Target, RNA polymerase subunit sigma from Alphaproteobacteria: MRKPKLISRKGTAASAPTDDALLAAIAQSDITAFEQLHRKYFPKLMHFARRITSNSEIAEEVANDVLMTVWRTAGRFEGRSKPSTWIFGIAYRVAMKQRGRNERHAGNIELDEGLVADGIDTEQTVIRSRDLARAMAQLKPEQRAVVELTYFNGYLYTEIAEILDCPVGTVKTRMMTARRHLRKILNEGEEVTAPNEHKVA
Parent nanobody, 113 residues: EVQLVESGGGVVQPGGSLRLSCVASRIDVSKRFMAWYRQTPGNQRDWLATIYPSGGTMYADSVKGRFTVSRDNAKNTVYLQMNSLRPEDTALYYCRDQLSGYWGQGTLVTVSS

Predicted structure:
């Protein structure tokens, strides 16, 4: 007797399909499933790519290329990772490749204020967000990706290692280095402390 | 070759309305992810809205509730209805076949008192 597996039934009675279910349907050329995935991921991919490349036009190309790749290759997803880590892995590789098409503009790229949530922001909140965005833009792309995936996308270091295709130890080192650089950039007034207290506590 | 031709831009008072049109050739808009973008001087293009093959829509937060994307499949045309226009809506507006990357030439909308 064959039992149909209800493995795809998690939450299907009353909630949106999982990303696994969407990818399986997309592999069968289901355009409605692709629309649902596009609605979920296009904004996330745009935000990610914009922060990695510091360029909204390139970010658009990255997001489109990623979603086209998912459409064409969803049947190759084997479920060894979360769909989101697979999708963001494509996004990272595409974003890094497309940075090379831009001229080597030294890291004075000004981020779009559209990266700040424009609901009910005070003037001081906007200024602090711009300072953080400028500091992030000074990081190496690999370090920026680790920070972005950790703090703005909520991935674990093991998941980030999958996305970046590197050892977990490398992820930890990149985060440590990035945090050190960000602390230094954001604390540009520290000269006041250096002259009369150069000491390790 | 795919061509997307926007029209319907112009000058309008704050609070006014405009409807933009995008006529497509060599693609079927009913089978594409069609989108509207805008670009202000000195800035990059910003996504505004997408209409899907199903007729479903998605909007950027900045225009949600004020802008409506639609299409007429018989005319192979996509529309952007813009209501409650504000001076910050002044921009070049572009139609795009979002996944293939084709752009139109743009149509200028100016909102000024």
């Amino acid at each position: 007797m064959r039992k149909p597996k209800l493995i795809s039934r998690k939450g299907t009675a009353a909630s949106a399909p999982t990303d696994d279910a969407l990818l399986a349907a997309i592999a069968q050329s289901d355009i409605t499933a692709f629309e649902q995935l596009h609605r979920k991921y296009f904004p996330k991919l745009m935000h990610f790519a914009r922060r990695i490349t510091s360029n909204s036009e390139i970010a658009e190309e990255v997001a489109n290329d990623v979603l086209m790749t998912v459409w064409r290759t969803a049947g190759r997803f084997e479920g060894r990772s979360k769909p989101s880590t697979w999708i963001f892995g494509i996004a990272y590789r595409v974003a890094m490749k497309q940075r090379g098409r831009n001229e080597r503009h030294a890291g004075n790229i000004e981020l779009d204020e559209g990266l700040v949530a424009d609901g009910i922001d005070t003037e001081q909140t906007v200024i602090r967000s711009r300072d953080l965005a400028r500091a992030m833009a000074q990081l190496k792309p690999e370090q920026r990706a680790v920070v972005e995936l950790t703090y703005f996308n909520g991935y674990l270091y093991t998941e980030i290692a999958e996305i970046l295709d590197c050892p977990v130890g490398t992820v930890k080192t990149r985060m440590m280095t990035a945090r050190r650089h960000l602390r230094k950039i954001l604390n540009e007034g520290e000269e006041v402390t250096a002259p009369n207290e150069h000491k390790v506590a | 070759e795919v061509q997307l031709v926007e029209s319907g831009g112009g000058v309008v008072q704050p609070g006014g309305s405009l409807r933009l049109s995008c006529v497509a050739s060599r693609i079927d808009v009913s089978k594409r992810f069609m989108a509207w973008y805008r670009q202000t001087p000195g800035n990059q293009r910003d996504w505004l809205a997408t209409i899907y093959p199903s007729g479903g829509t998605m909007y950027a937060d900045s225009v949600k509730g004020r802008f409506t994307v639609s299409r007429d499949n018989a005319k192979n045309t996509v529309y952007l209805q813009m209501n409650s226009l504000r001076p910050e809506d002044t921009a070049l507006y572009y139609c795009r076949d979002q996944l293939s990357g084709y752009w139109g030439q743009g149509t200028l909308v100016t909102v000024s008192s």

Residues are numbered sequentially along each chain as shown, so nanobody positions may differ from standard antibody schemes. Nothing described here has been made or tested in the laboratory: the structures are computed, and so are the effects on binding.

The site lies mainly on helical surface of the target. Ile31, Phe34, Phe42, Pro43 and Met68 give it a hydrophobic character, while Glu35, His38 and Arg39 add charge and hydrogen-bonding groups. In the starting model, the nanobody's Phe33, in CDR1, touches target Ile31, Phe34, Glu35 and His38. In CDR2, Tyr52 lies against Glu35, His38 and Arg39 and hydrogen-bonds to His38; Pro53 meets Ile31; Ser54 hydrogen-bonds to Glu35 through both its backbone and its side chain; the backbone of Thr57 bonds to Arg39; and Met58 touches Phe42. Framework Trp47 also reaches Phe42, and Leu99 in CDR3 contacts Phe34 and Met68.

Each variant below is compared with the parent sequence, meaning the best design up to that point.

## Variant 1: p.Ser54Ala

The mutation is in CDR2, where the nanobody's Ser54 makes two kinds of hydrogen bond to target Glu35, one from its backbone and one from its side chain. Alanine keeps the small size but has no hydroxyl group.

Predicted affinity decreases sharply, and the parent sequence stays as it is. The model no longer settles on a reliable binding arrangement, so there are no new contacts to read. Losing the side-chain hydrogen bond to Glu35 is a likely contributor.

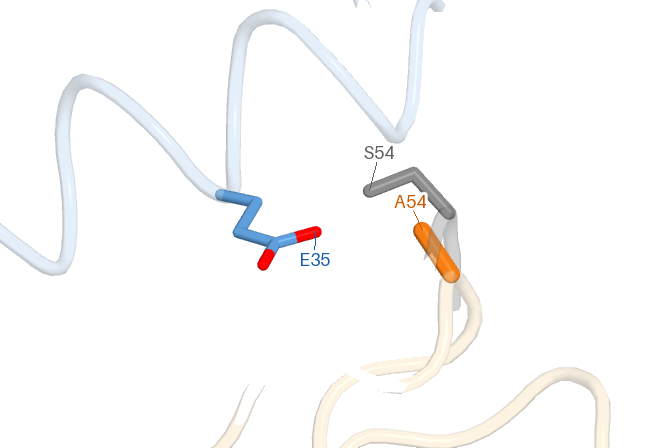
Nanobody p.Ser54Ala near target Glu35, with the old side chain in gray, the new one in orange and the target residue in blue. In every panel, a dashed line is a polar contact in that particular model; the text follows the consensus of the predictions, so the two can differ.

## Variant 2: p.Ser54Pro

The same serine, with the same paired hydrogen bonds to Glu35, is now replaced by proline, which has neither a side-chain hydroxyl nor a backbone N-H.

Again there is a steep drop in predicted affinity, and the mutation is not kept. The modelled complex is too uncertain to assign contacts. Proline's lack of hydrogen-bonding groups probably suits this polar spot poorly, as alanine's does.

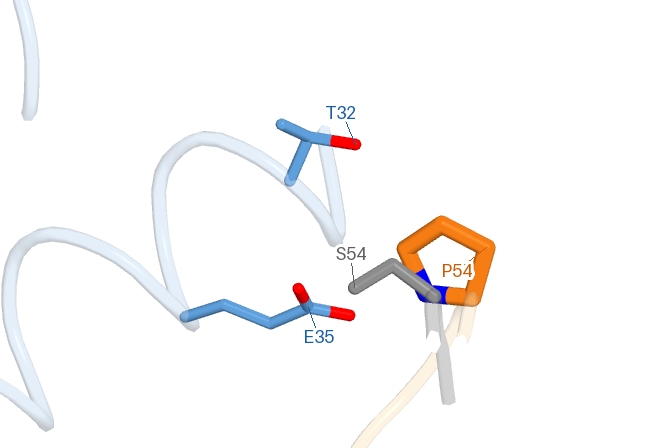
Nanobody p.Ser54Pro laid onto the earlier design's pose, with target Thr32 and Glu35 drawn.

## Variant 3: p.Met58Leu

Met58, near the end of CDR2, touches target Phe42. The mutation exchanges one hydrophobic side chain for another of similar size but different shape.

Predicted affinity increases, and p.Met58Leu joins the parent sequence. Leu58 now lies against Arg39 and Pro43 instead of Phe42, and the side chain of Tyr52 gains a hydrogen bond to the backbone of Arg39. Leucine's branched shape may simply suit this spot better while keeping it hydrophobic.

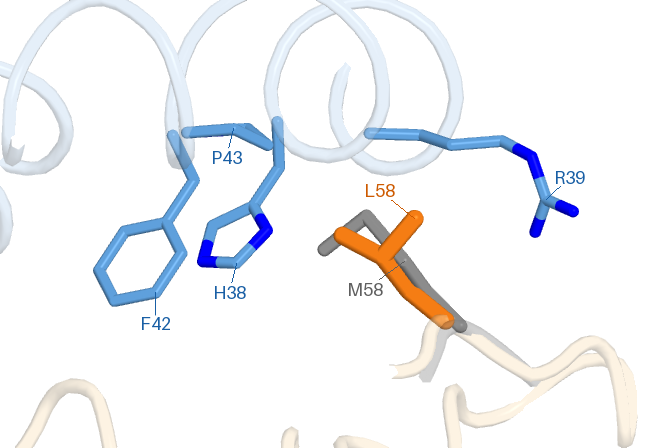
Nanobody p.Met58Leu, with target His38, Arg39, Phe42 and Pro43 drawn.

## Variant 4: p.Phe33Tyr

Phe33 in CDR1 touches Ile31, Phe34, Glu35 and His38 on the target. Tyrosine keeps the aromatic ring and adds a hydroxyl.

Predicted affinity is essentially unchanged, so the parent sequence keeps Phe33. Tyr33 still lies against Phe34, Glu35 and His38 and hydrogen-bonds to the backbone of Glu35, but it loses Ile31. Elsewhere, Tyr52 gives up its bond to the Arg39 backbone and Leu99 its contact with Phe34. The new polar contact may be offset by these losses.

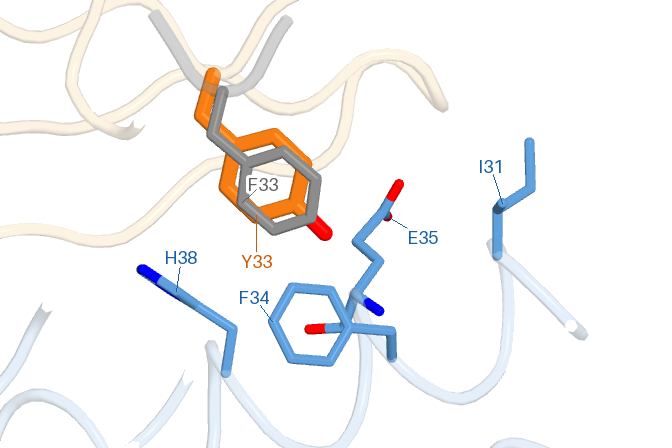
Nanobody p.Phe33Tyr, with target Ile31, Phe34, Glu35 and His38 drawn.

## Variant 5: p.Leu99Phe

Leu99, in CDR3, sits against target Phe34 and Met68. The mutation puts a larger, aromatic side chain in its place.

The model gives an increase in predicted affinity, and p.Leu99Phe is carried forward. Phe99 keeps both earlier contacts and adds His38, Asn64 and Leu67. Nearby, Thr50 now touches His38 and Gln98 hydrogen-bonds to Asn64. The larger ring plausibly covers more of this mostly hydrophobic patch.

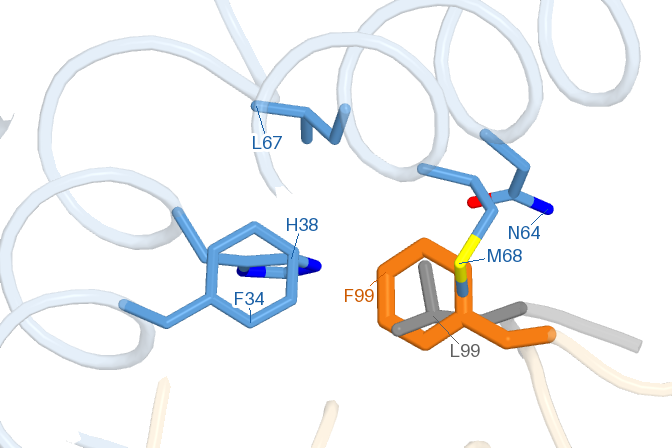
Nanobody p.Leu99Phe, with target Phe34, His38, Asn64, Leu67 and Met68 drawn.

## Variant 6: p.Pro53Ala

In the current parent sequence, CDR2 residue Pro53 rests against target Glu35. Alanine is smaller and leaves the backbone freer to move.

Predicted affinity decreases by a wide margin, and Pro53 stays. Ala53 touches Ile31 rather than Glu35. Three neighboring interactions also disappear: Thr50 with His38, Tyr52 with the Arg39 backbone, and Leu58 with Pro43. One reading is that proline's rigidity helps hold CDR2 in shape.

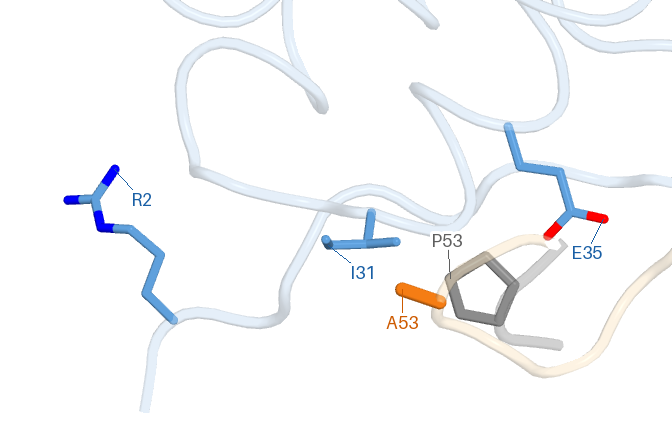
Nanobody p.Pro53Ala, with target Arg2, Ile31 and Glu35 drawn.

## Variant 7: p.Tyr52Gly

Tyr52, in the middle of CDR2, touches Glu35, His38 and Arg39, and its side chain hydrogen-bonds to His38 and to the backbone of Arg39. Glycine removes the side chain entirely.

A large decrease in predicted affinity follows, so the parent sequence is unchanged. Gly52 makes no lasting contact with the target, and the whole nanobody shifts. Phe33 loses Ile31, Trp47 loses Met46, and the Thr57 backbone loses its bond to Arg39. With no side chain at position 52, an important anchor is probably missing.

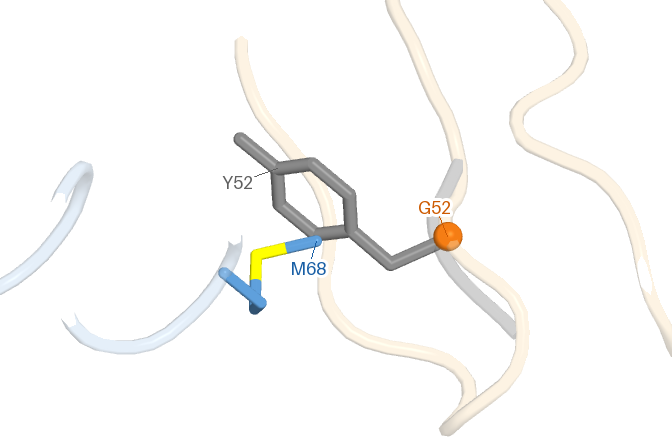
Nanobody p.Tyr52Gly, the old binder laid onto the new pose, with target Met68 drawn.

## Variant 8: p.Phe33Ile + p.Tyr52Lys + p.Ser54Thr

Three contact residues change together. Phe33 touches Ile31, Phe34, Glu35 and His38; Tyr52 has its contacts and hydrogen bonds with Glu35, His38 and Arg39; Ser54 bonds to Glu35.

The combination lowers predicted affinity severely and is dropped. No dependable placement emerges, so individual contacts cannot be compared. The loss of two aromatic rings may matter, but the variant cannot show which mutation does the damage.

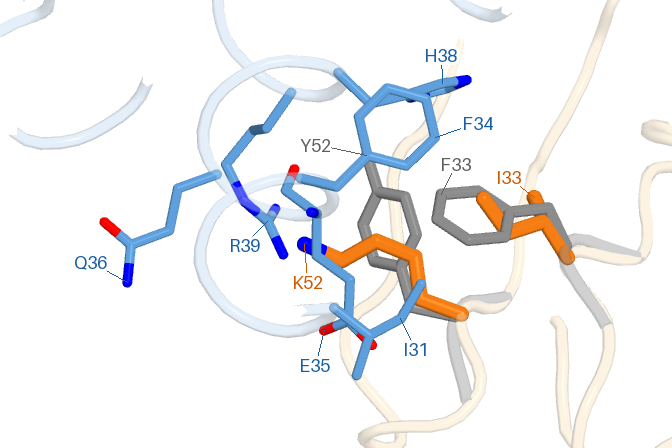
Nanobody p.Phe33Ile and p.Tyr52Lys laid onto the earlier design's pose, with target Ile31, Phe34, Glu35, Gln36, His38 and Arg39 drawn.

## Variant 9: p.Tyr52Leu

Here Tyr52 changes alone, with the same contacts to Glu35, His38 and Arg39 at stake. Leucine is hydrophobic but has neither an aromatic ring nor a hydroxyl.

Predicted affinity again falls far below that of the parent sequence, which keeps its tyrosine. The model finds no trustworthy pose. Hydrophobicity alone does not seem to be enough here, probably because leucine cannot form tyrosine's hydrogen bonds.

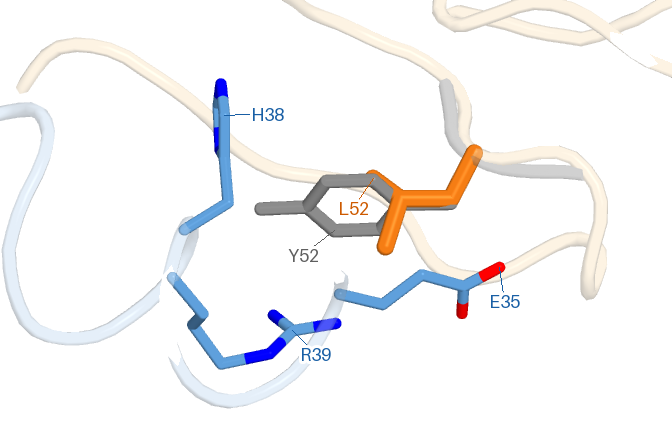
Nanobody p.Tyr52Leu laid onto the earlier design's pose, with target Glu35, His38 and Arg39 drawn.

## Variant 10: p.Tyr52Gln + p.Pro53Glu + p.Phe99His

This variant alters two CDR2 residues and one in CDR3. Tyr52 interacts with Glu35, His38 and Arg39, Pro53 touches Glu35, and Phe99 covers Phe34, His38, Asn64, Leu67 and Met68.

The result is a marked decrease in predicted affinity, and none of the three mutations is kept. The computed binding arrangement is unreliable. Glu53 would bring a negative charge close to target Glu35, which may be unfavorable, though the three effects cannot be separated.

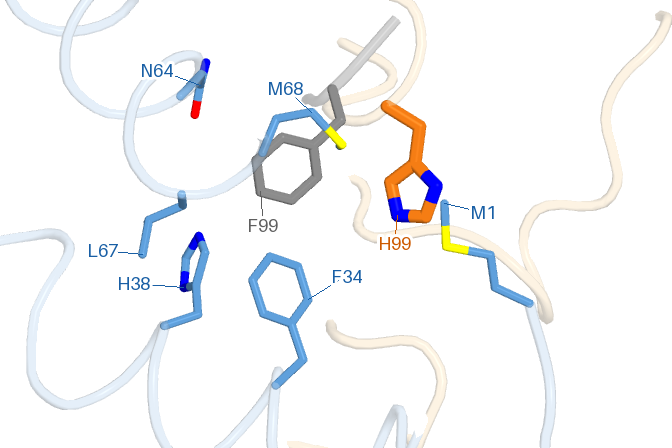
Nanobody p.Phe99His laid onto the earlier design's pose, with target Met1, Phe34, His38, Asn64, Leu67 and Met68 drawn.

## Variant 11: p.Asp28Thr + p.Lys31Arg + p.Arg32Lys

All three mutations fall in CDR1, at positions with no steady contact with the target. The first removes a negative charge; the other two exchange one positively charged side chain for another.

Predicted affinity increases, and all three mutations enter the parent sequence. The new residues still do not touch the target. Changes appear in the framework instead, where Gln44 meets Asn55 and Arg45 forms a salt bridge with Glu57, while Phe99 loses His38. The contacts do not explain how CDR1 brings this about, and the credit cannot be divided among the three.

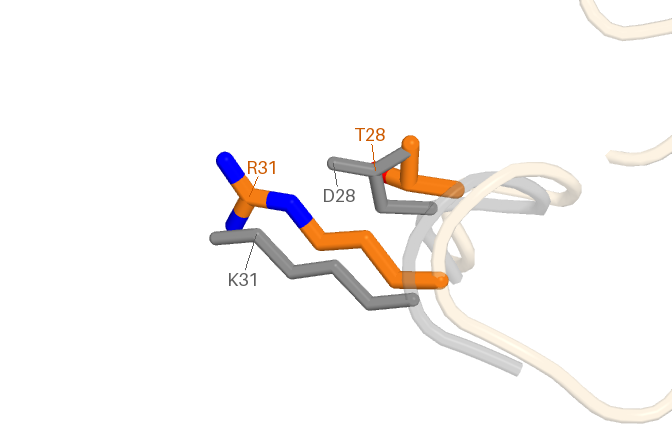
Nanobody p.Asp28Thr and p.Lys31Arg, with no target residue close enough to be drawn.

## Variant 12: p.Tyr52Leu

This mutation returns, now in the updated parent sequence. Tyr52 still touches Glu35, His38 and Arg39 and hydrogen-bonds to His38 and the Arg39 backbone.

The new background does not rescue it: predicted affinity decreases greatly, and Tyr52 remains. Once more the model offers no convincing pose. The likely reason is also the same, the loss of tyrosine's polar and aromatic character.

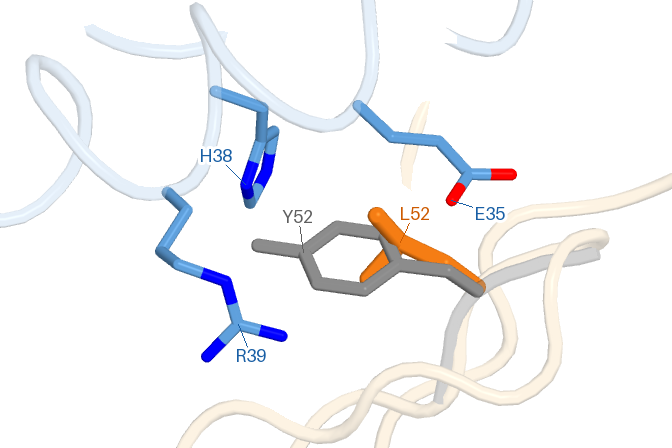
Nanobody p.Tyr52Leu in the updated background, laid onto the earlier design's pose, with target Glu35, His38 and Arg39 drawn.

## Variant 13: p.Phe33Arg

Phe33 touches Ile31, Phe34, Glu35 and His38. Arginine replaces its ring with a long, positively charged side chain.

Predicted affinity drops heavily, and the parent sequence retains Phe33. The nanobody takes up a different pose in which Arg33 touches His38 and hydrogen-bonds to Asn64. A charged side chain is probably a poor substitute for an aromatic one beside Ile31 and Phe34.

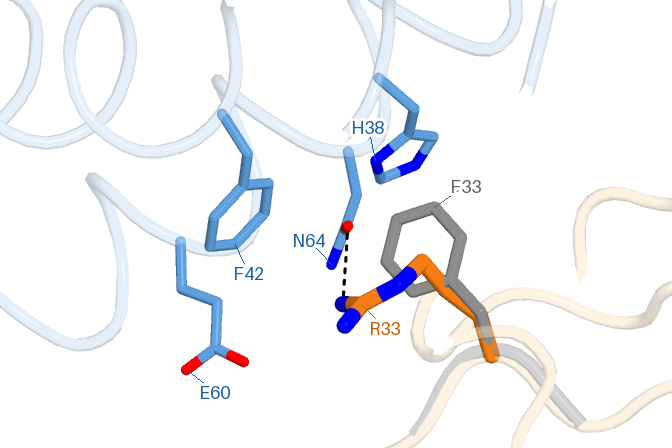
Nanobody p.Phe33Arg, the old binder laid onto the new pose, with target His38, Phe42, Glu60 and Asn64 drawn.

## Variant 14: p.Thr50Ala + p.Tyr52Val + p.Pro53Ser

Three CDR2 residues change at once. Thr50 touches His38, Tyr52 engages Glu35, His38 and Arg39, and Pro53 lies against Glu35.

Together they cause a profound decrease in predicted affinity, and the parent sequence stands. The interface cannot be modelled with confidence. Valine lacks tyrosine's ring and hydroxyl, a plausible contributor, but the share of each mutation is unknown.

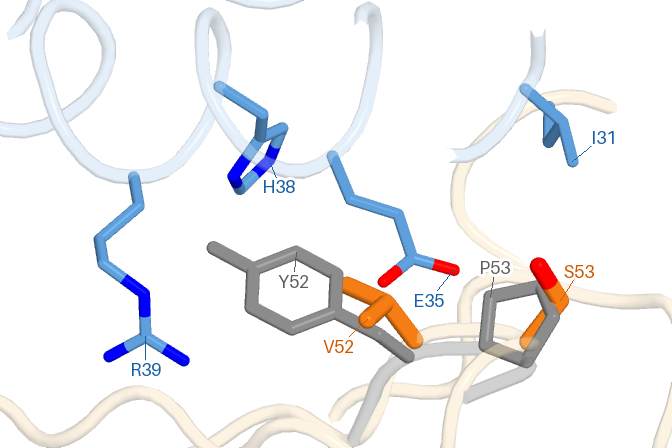
Nanobody p.Tyr52Val and p.Pro53Ser laid onto the earlier design's pose, with target Ile31, Glu35, His38 and Arg39 drawn.

## Variant 15: p.Thr50Arg + p.Tyr52Leu + p.Gln98Thr

Thr50 touches His38, and Tyr52 keeps its usual contacts with Glu35, His38 and Arg39. Gln98, in CDR3, touches Phe42 and hydrogen-bonds to His38 and Asn64, with a further backbone bond to Asn64.

Predicted affinity is far lower than for the parent sequence, so all three mutations are rejected. No stable picture of the complex results. Since p.Tyr52Leu is already harmful by itself in this background, the variant says little about the other two.

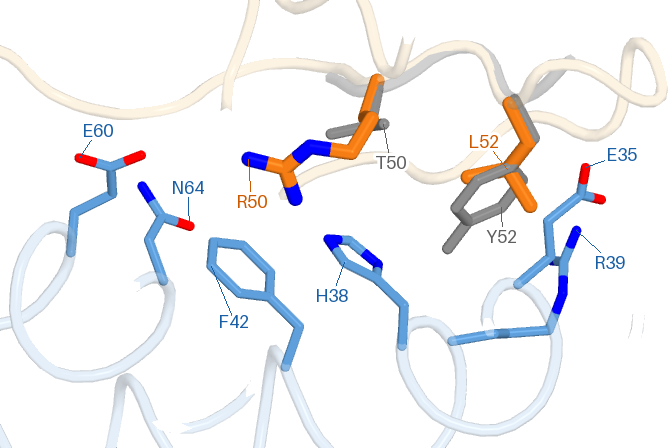
Nanobody p.Tyr52Leu and p.Thr50Arg laid onto the earlier design's pose, with target Glu35, His38, Arg39, Phe42, Glu60 and Asn64 drawn.

## The best design

The best design is variant 11, which carries p.Asp28Thr + p.Lys31Arg + p.Arg32Lys + p.Met58Leu + p.Leu99Phe. Its predicted affinity is far higher than that of the starting nanobody, and its interface is modelled with confidence.

Final nanobody: EVQLVESGGGVVQPGGSLRLSCVASRITVSRKFMAWYRQTPGNQRDWLATIYPSGGTLYADSVKGRFTVSRDNAKNTVYLQMNSLRPEDTALYYCRDQFSGYWGQGTLVTVSS

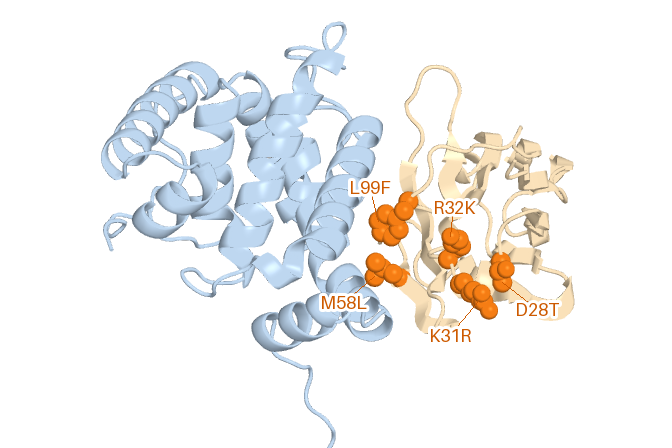
The whole final complex, with the target in pale blue, the nanobody in pale orange and the side chains that differ from the start as orange spheres.

## What this target wants from a binder

The predictions favor a nanobody that keeps CDR2 polar and well shaped against target Glu35, His38 and Arg39. Position 52 calls for tyrosine: glycine and leucine each fail alone, and lysine, glutamine and valine appear only in failing combinations. Because phenylalanine is untried there, the ring and the hydroxyl cannot be weighed separately. Position 54 wants serine, which bonds to Glu35; alanine and proline both fail, while threonine is never tested alone. Position 53 favors proline over alanine, with glutamate and serine unresolved.

Hydrophobic side chains serve the flanks. Position 33 accepts phenylalanine or tyrosine about equally but not arginine, position 58 prefers leucine to methionine, and position 99 gains from phenylalanine, which spreads over Phe34, Asn64, Leu67 and Met68 in the final model. Thr50 and Gln98 also make contacts there, but they change only alongside Tyr52, so their importance remains open.

At the edge, the final model pairs the nanobody's Arg45 with target Glu57 and its Arg96 with Glu60, which suggests that positive charge suits this acidic side. The CDR1 changes at positions 28, 31 and 32 help as a set, for reasons the contacts leave unclear. The main things to avoid are losing the tyrosine at 52, removing the serine at 54, loosening the proline at 53 and placing a charge at 33.